# Mutating a nanobody against a BsuPI domain protein

The target is the intracellular proteinase inhibitor BsuPI domain-containing protein from a Thermoplasmata archaeon.

Target sequence: MKIISVGEKDMVWHFGERVTLNVTVKSSTLLDNVTITIAGLKNKLNQMKLYKSTVIELAKGTDIISFSYSVPTCSPCNRLDPGVYYVNATISRNGEVLAEGSGTVKLVK

Starting nanobody, numbered sequentially along the chain: DVQLQASGGGSVQAGGSLRLSCVASQNTSFPKTLGWYRQVPGSQRERVALISEDVIISAGSVEGRFTISRDNAKNSIYLQMNNLKPEDSAVYYCRALFGSDYWGQGTQVTVSS

Backbone model:
Amino acid sequence: MKIISVGEKDMVWHFGERVTLNVTVKSSTLLDNVTITIAGLKNKLNQMKLYKSTVIELAKGTDIISFSYSVPTCSPCNRLDPGVYYVNATISRNGEVLAEGSGTVKLVK
Amino acid sequence: DVQLQASGGGSVQAGGSLRLSCVASQNTSFPKTLGWYRQVPGSQRERVALISEDVIISAGSVEGRFTISRDNAKNSIYLQMNNLKPEDSAVYYCRALFGSDYWGQGTQVTVSS
């Protein structure tokens, strides 16, 4: 089990934009009841403004998992300055972490 | 209880496009998972694309070429297939999970070089 990428290279999101985050994973076997967790956009108050967790099934081979996300509409209200942020993905099953991956995104006005 | 009618298959030249449709026979709560699978004779059925809640899962082999979507008002799901290749030739099946697993009868896609 391996996370190949989290998002695209040089990914740019605008405040208030609805975006798609793609996570590419590779599995040597079919796995059911797998949890994928996305966390990122950590603000000045140490809050993750991007957090999604869902249960999926992974096929043998490569899967591209696409998450829709609404980027916060108000930078000052959400304590999110323009800049570069990490976006992390974790794959777990039965409470055990199977894979982790990371990417970055540039937030702009 | 639920019947799925798949349509939109046909023959097309490589590089072409097709749009598959799948209509549920009953107006029910939307299934938790909807998707498209394909099968070439002699091989196992493979998952092409799935919608689960607000997450889409796509096979790497169709990345950037196929887009799954749904229209809840019409109890329908779609597969837009662009830049088709001969290796995409297969019978395409729609799937819906309403607590139980339901499959359409399939629609043939043939891509010639």

All structures and binding effects described here are computed, and none has been measured.

## Step 1: Asp54Trp + Ile56Val

In the binder's CDR2, Asp54 forms a salt bridge with target Lys52, and Ile56 shares a backbone hydrogen bond with target Ser66. What happens with a large aromatic at 54 and a smaller side chain at 56?

Result: The prediction is about level, so the starting design remains the current lead. Trp54 packs against target Lys52, Ser53, Thr54 and Phe67 and bonds to the Ser68 backbone, while Val56 keeps its bond. These contacts, plus new polar links to target Glu57, may offset the lost salt bridge.

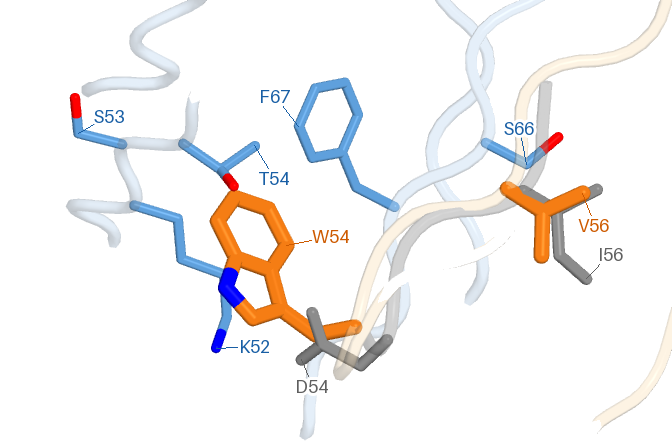
Asp54Trp + Ile56Val near target Lys52, Thr54, Ser66 and Phe67, with old side chains gray, new ones orange and target residues blue. The close-ups each come from a single predicted structure, whose polar contacts are dashed; the description keeps to bonds found in a majority of the models.

## Step 2: Ile57Leu + Ser58Tyr

Binder Ile57 rests against target Ile56, Asp63 and Ile65, and Ser58 pairs with the backbone of target Ile64. How do an isomer and a ring fare here?

Result: The variant ranks far lower, with no reliable placement on the target. Leucine branches farther from the backbone and may fit poorly, but the two mutations cannot be separated.

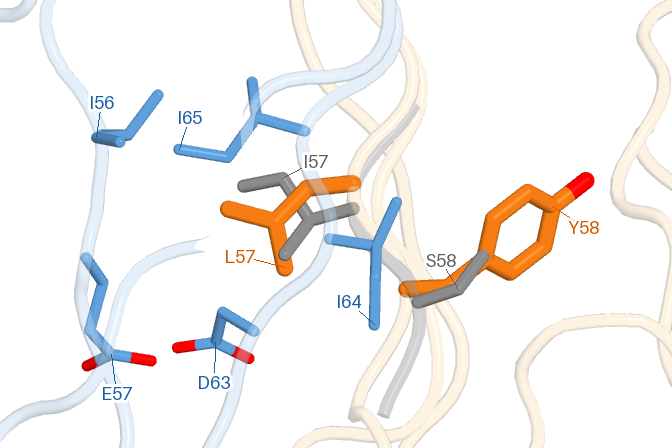
Ile57Leu + Ser58Tyr beside target Ile56, Asp63, Ile64 and Ile65.

## Step 3: Val55Ser + Ile57Trp + Ala59Asn

Binder Val55 leans on target Thr54 and Phe67, Ile57 covers target Ile56 and Ile65, and Ala59 grazes target residues 62 to 64. What follows from resizing all three?

Result: This design comes out far behind in the prediction. Its binding position is uncertain, so any explanation is tentative: serine removes nonpolar surface, and tryptophan may crowd the interface.

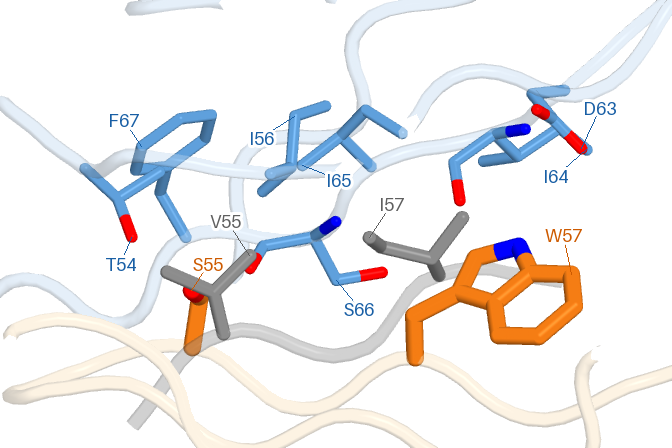
Ile57Trp and Val55Ser near target Thr54, Ile56, Ile65 and Phe67.

## Step 4: Ser58Glu + Ala59Asp

Binder Ser58 bonds to the target Ile64 backbone, and Ala59 lies lightly against target Asp63 and its neighbors. How are two acids received?

Result: They are predicted to destabilize the complex greatly. Glu58 retains the backbone bond, but Asp59 sits close to target Asp63, and binder Glu63 loses its packing on target Ile64. Repulsion between like charges is a plausible cause.

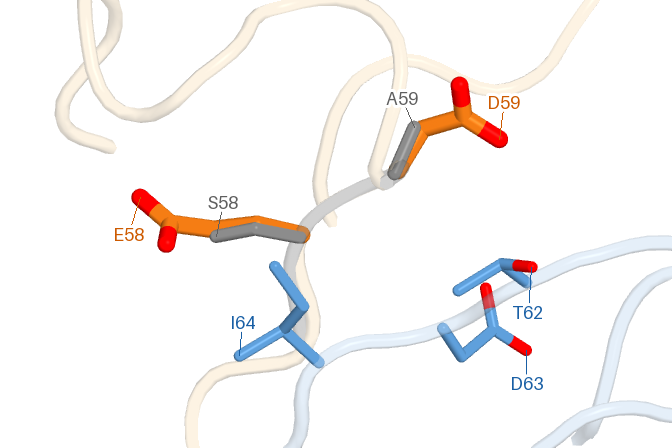
Ser58Glu + Ala59Asp alongside target Thr62, Asp63 and Ile64.

## Step 5: Glu53Leu + Asp54Tyr + Ile57Lys

Binder Glu53 brushes target Thr54, Asp54 pairs with target Lys52, and Ile57 contacts target Ile56, Asp63 and Ile65. What does removing two acids and adding a base do?

Result: The variant is far inferior by the score, and no dependable pose emerges. Although lysine could in principle pair with target Asp63, placing its charge against two isoleucines may be costly.

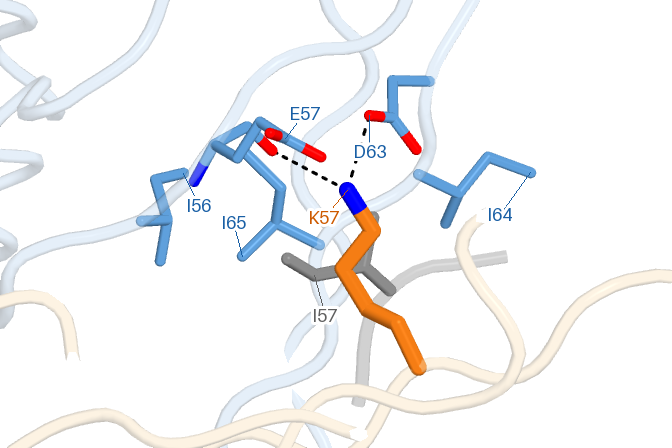
Ile57Lys near target Ile56, Asp63 and Ile65.

## Step 6: Val55Gln + Ser58Tyr

Binder Val55 contacts target Thr54 and Phe67, while Ser58 holds the backbone of target Ile64. Do larger side chains suit these sites?

Result: The pair ranks much lower. Gln55 lies against target Ile65 and Phe67, and Tyr58 preserves the backbone bond. A flexible amide may be a poor match for that nonpolar surface.

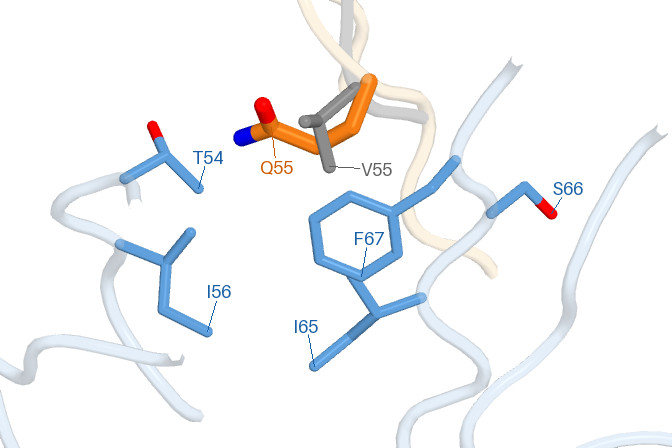
Val55Gln near target Thr54, Ile65 and Phe67.

## Step 7: Glu53Gln + Ile56Met + Ala59Val

Binder Glu53 and Ala59 make only glancing contacts, around target Thr54 and Asp63 respectively, and Ile56 bonds to the target Ser66 backbone. Do modest mutations here matter?

Result: The design comes out behind in the prediction. Met56 keeps the bond and the other two stay peripheral, though binder Glu63 no longer packs on target Ile64. The contacts offer no clear explanation.

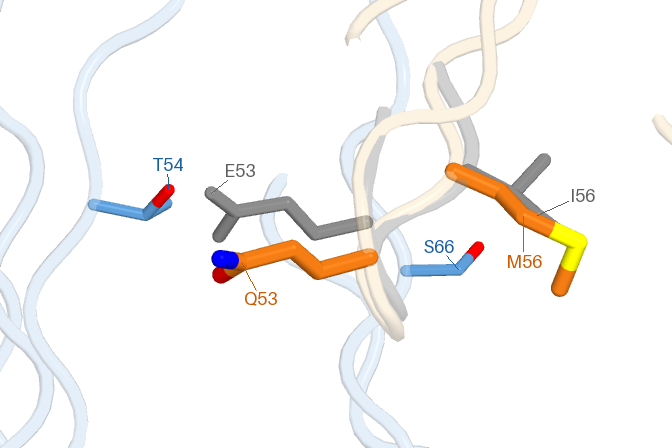
Ile56Met and Glu53Gln near target Ser66 and Thr54.

## Step 8: Phe30Ile + Lys32Glu + Ser58Tyr

Binder Phe30 and Lys32, in CDR1, have no lasting contact with the target, whereas Ser58 bonds to the target Ile64 backbone. How does tyrosine fare in this company?

Result: The variant ranks higher and becomes the current lead, carrying all three mutations forward. Ile30 and Glu32 still make no persistent contact, and Tyr58 keeps the backbone bond. Binder Asp54 now packs and hydrogen-bonds with target Thr54, and binder Val55 reaches target Ile65.

No single mutation can take the credit. Still, Tyr58 is evidently tolerable, which shifts suspicion toward its partners in steps 2 and 6.

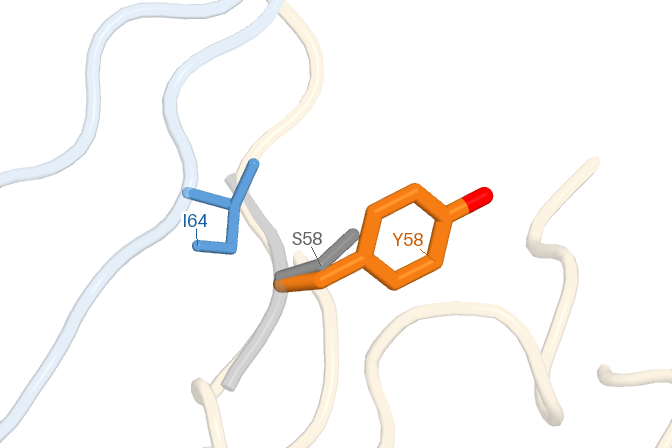
Ser58Tyr beside target Ile64.

## Step 9: Asp54Phe + Ile56Gln

In the current lead, Asp54 engages target Thr54, and Ile56 bonds to the target Ser66 backbone. What do a ring and an amide bring?

Result: This pair is inferior by the score and is dropped. Phe54 packs against target Lys52, Thr54 and Phe67 and bonds to the Ser68 backbone, while Gln56 retains its bond. Since step 1 tolerated an aromatic with valine, position 56 may prefer a strand-favoring side chain branched at the beta carbon.

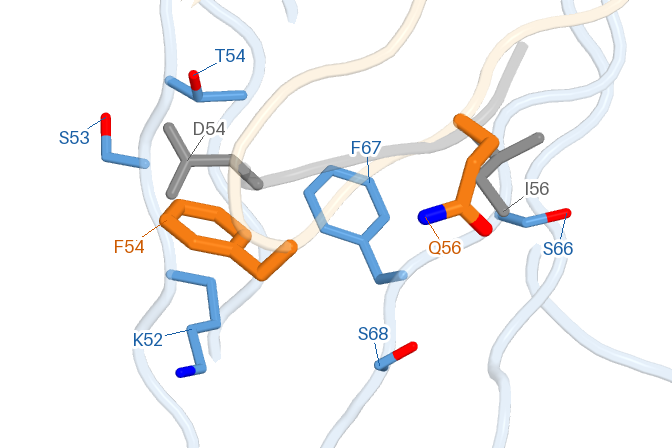
Asp54Phe + Ile56Gln near target Lys52, Thr54, Ser66, Phe67 and Ser68.

## Step 10: Ile57Val + Tyr58Val + Ala59Tyr

Binder Ile57 spans target Ile56, Asp63 and Ile65, Tyr58 bonds to target Ile64, and Ala59 skims target Thr62 and Asp63. What if the bulk moves to position 59?

Result: The design falls far behind in the prediction. Val57 loses target Asp63, and Val58 keeps the backbone bond. Tyr59 packs against target Leu58, Ala59 and Asp63 and bonds to the Glu57 backbone. Binder Arg47, in the framework, gives up its links to target Glu57 and Asp63 for other contacts, so the tyrosine may be displacing a useful anchor.

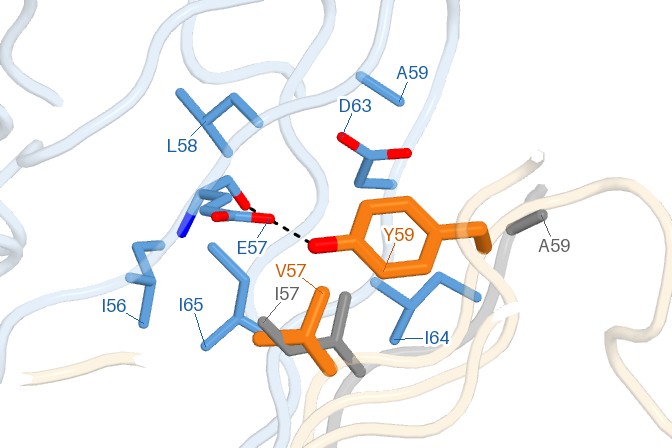
Ile57Val and Ala59Tyr near target Ile56, Glu57, Leu58, Asp63 and Ile65.

## Step 11: Val55Thr + Tyr58Phe

Binder Val55 sits against target Ile65 and Phe67, and Tyr58 pairs with the target Ile64 backbone. What comes of gaining one hydroxyl and losing another?

Result: The mutations are predicted to destabilize the complex markedly. Thr55 contacts target Thr54 and Phe67 but not Ile65, Phe58 keeps the bond, and binder Asp54 turns from target Thr54 to Lys52. A hydroxyl may sit badly at 55, though losing the one at 58 could also matter.

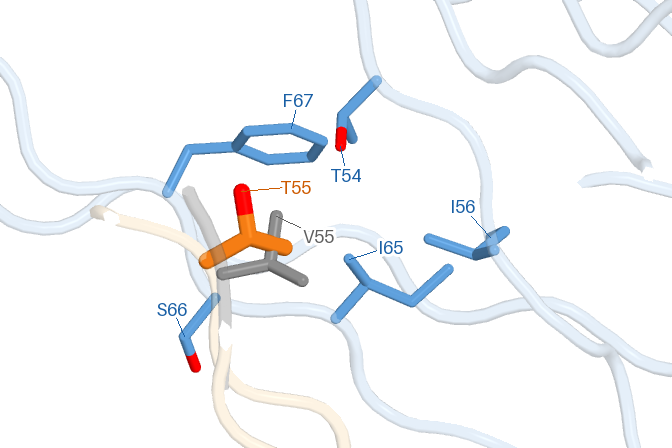
Val55Thr near target Thr54, Ile65 and Phe67.

## Step 12: Ile57Phe + Tyr58Gln

Binder Ile57 packs on target Ile56, Asp63 and Ile65, next to the backbone bond from Tyr58 to target Ile64. Does it matter which position carries the ring?

Result: The variant ranks far lower. Gln58 keeps the bond, but Phe57 touches only the two isoleucines. Binder Val55 loses target Ile65 and binder Asp54 leaves target Thr54, suggesting that the ring disturbs neighboring packing.

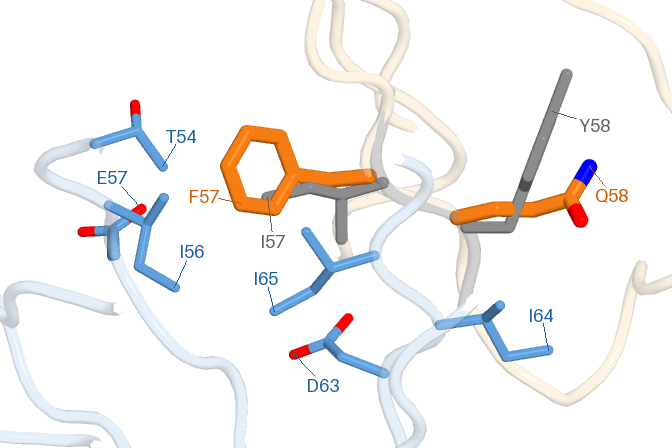
Ile57Phe + Tyr58Gln near target Ile56, Asp63, Ile64 and Ile65.

## Step 13: Val55His + Ala59Asn

Binder Val55 covers target Ile65 and Phe67, while Ala59 hardly reaches target Thr62 and Asp63. How do two polar residues compare?

Result: The ranking is essentially unchanged, and the current lead stays. His55 packs against target Ile56, Ile65 and Phe67, and Asn59 remains peripheral. Polarity alone therefore seems not to rule out a residue at 55, where a flat ring may supply enough packing to compensate.

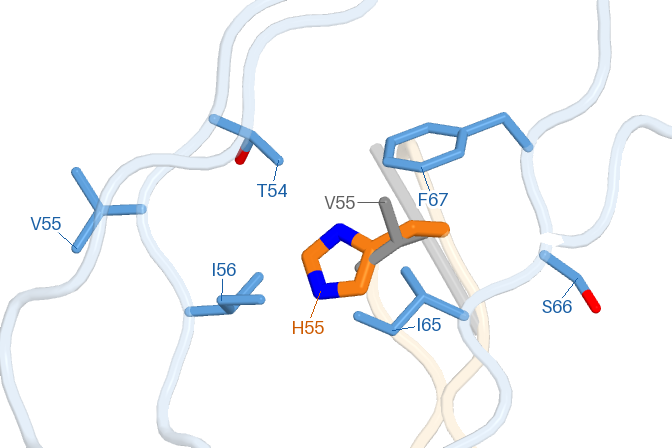
Val55His near target Ile56, Ile65 and Phe67.

## Step 14: Ile57Leu + Ala59Ser

Binder Ile57 lies on target Ile56, Asp63 and Ile65, with Ala59 at the margin near target Thr62. How does leucine do alongside a small polar residue?

Result: It is far inferior by the score. Leu57 touches the same residues and Ser59 makes little contact, but binder Asp54 loses target Thr54 and binder Val55 loses target Ile65. Together with step 2, this suggests that isoleucine's precise shape matters.

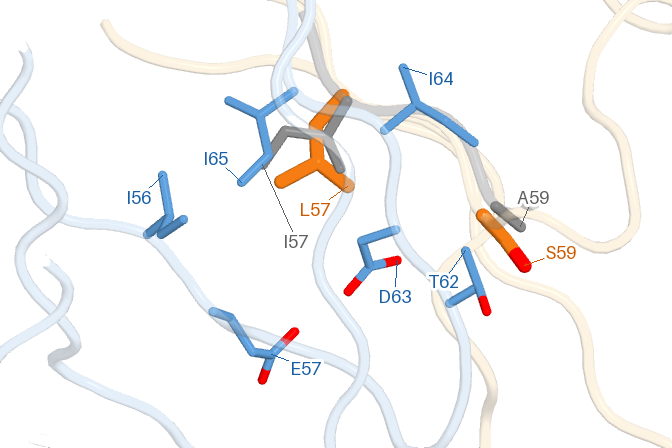
Ile57Leu + Ala59Ser near target Ile56, Thr62, Asp63 and Ile65.

## Step 15: Asp54Pro + Ile56Pro

Binder Asp54 hydrogen-bonds to target Thr54, and Ile56 to the target Ser66 backbone. What does stiffening this stretch do?

Result: The design comes out far behind in the prediction, without a trustworthy pose. Proline lacks a backbone NH and bends strands, so it probably disrupts pairing with the target.

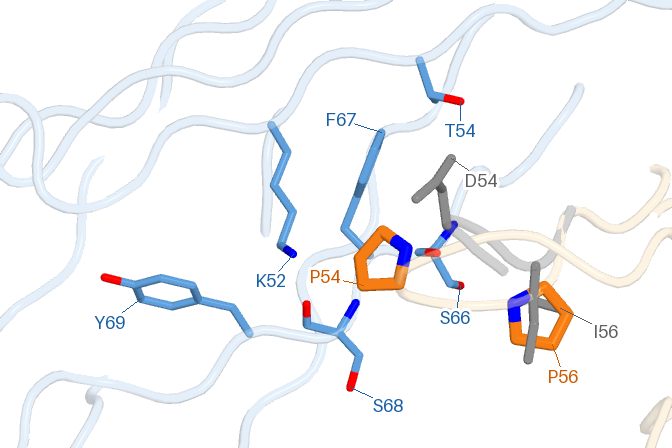
Asp54Pro + Ile56Pro, laid onto the earlier design's pose, near target Thr54, Ser66 and Ser68.

## Step 16: Pro31Phe + Ser52Lys

Neither binder Pro31, in CDR1, nor Ser52, in CDR2, touches the target consistently. What do larger residues do there?

Result: They are predicted to stabilize the complex, and both enter the current lead. Binder Lys52 hydrogen-bonds to the backbone of target Val55, while Phe31 has no regular contact. Binder Asp54 trades target Thr54 for its salt bridge with target Lys52, and binder Val55 loses target Ile65. Lysine's reach may explain the gain, though an indirect effect of Phe31 remains possible.

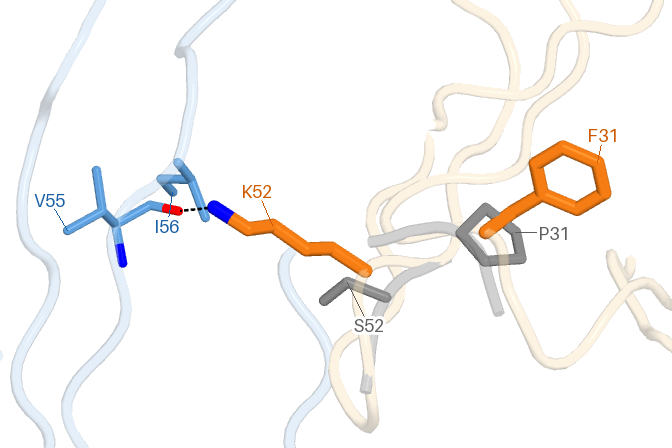
Ser52Lys + Pro31Phe, with target Val55 and Ile56.

## The final design

The step 16 design is the best overall. It carries Phe30Ile + Pro31Phe + Lys32Glu + Ser52Lys + Ser58Tyr and ranks far higher than the start, with a confidently predicted interface.

Final sequence: DVQLQASGGGSVQAGGSLRLSCVASQNTSIFETLGWYRQVPGSQRERVALIKEDVIIYAGSVEGRFTISRDNAKNSIYLQMNNLKPEDSAVYYCRALFGSDYWGQGTQVTVSS

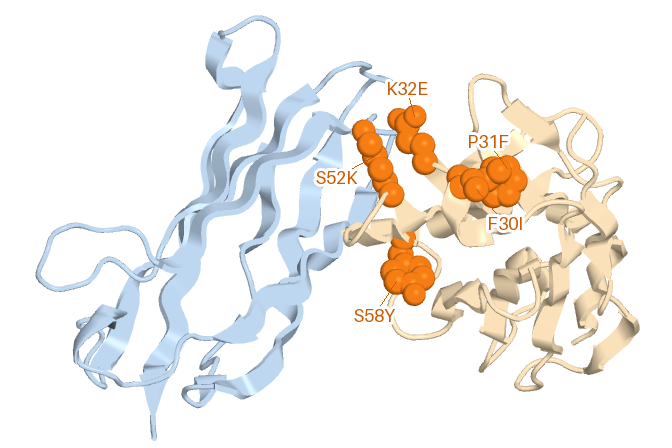
The whole final complex, with the target pale blue, the binder pale orange and side chains that differ from the start as orange spheres.

## What this target wants

The predictions favor a binder strand whose residues 56, 58 and Gly60 pair with the backbone of target Ser66, Ile64 and Thr62. Isoleucine or valine suits 56, and tyrosine is accepted at 58. Ile57, over target Ile56 and Ile65, looks most demanding: every variant replacing it ranks far lower, although none changes it alone. Position 55 favors valine, or perhaps histidine, against target Phe67.

Around this core, the modelled binder uses Arg47 to hold target Asp63 and the Glu57 backbone, Glu63 to pack on target Ile64, Asp54 to pair with target Lys52, and its own Lys52 to reach the target Val55 backbone.

Because mutations come in groups, the cautions are inferences. The predictions disfavor prolines in the pairing strand, serine, threonine or glutamine at 55, and an acid or a bulky ring at 59.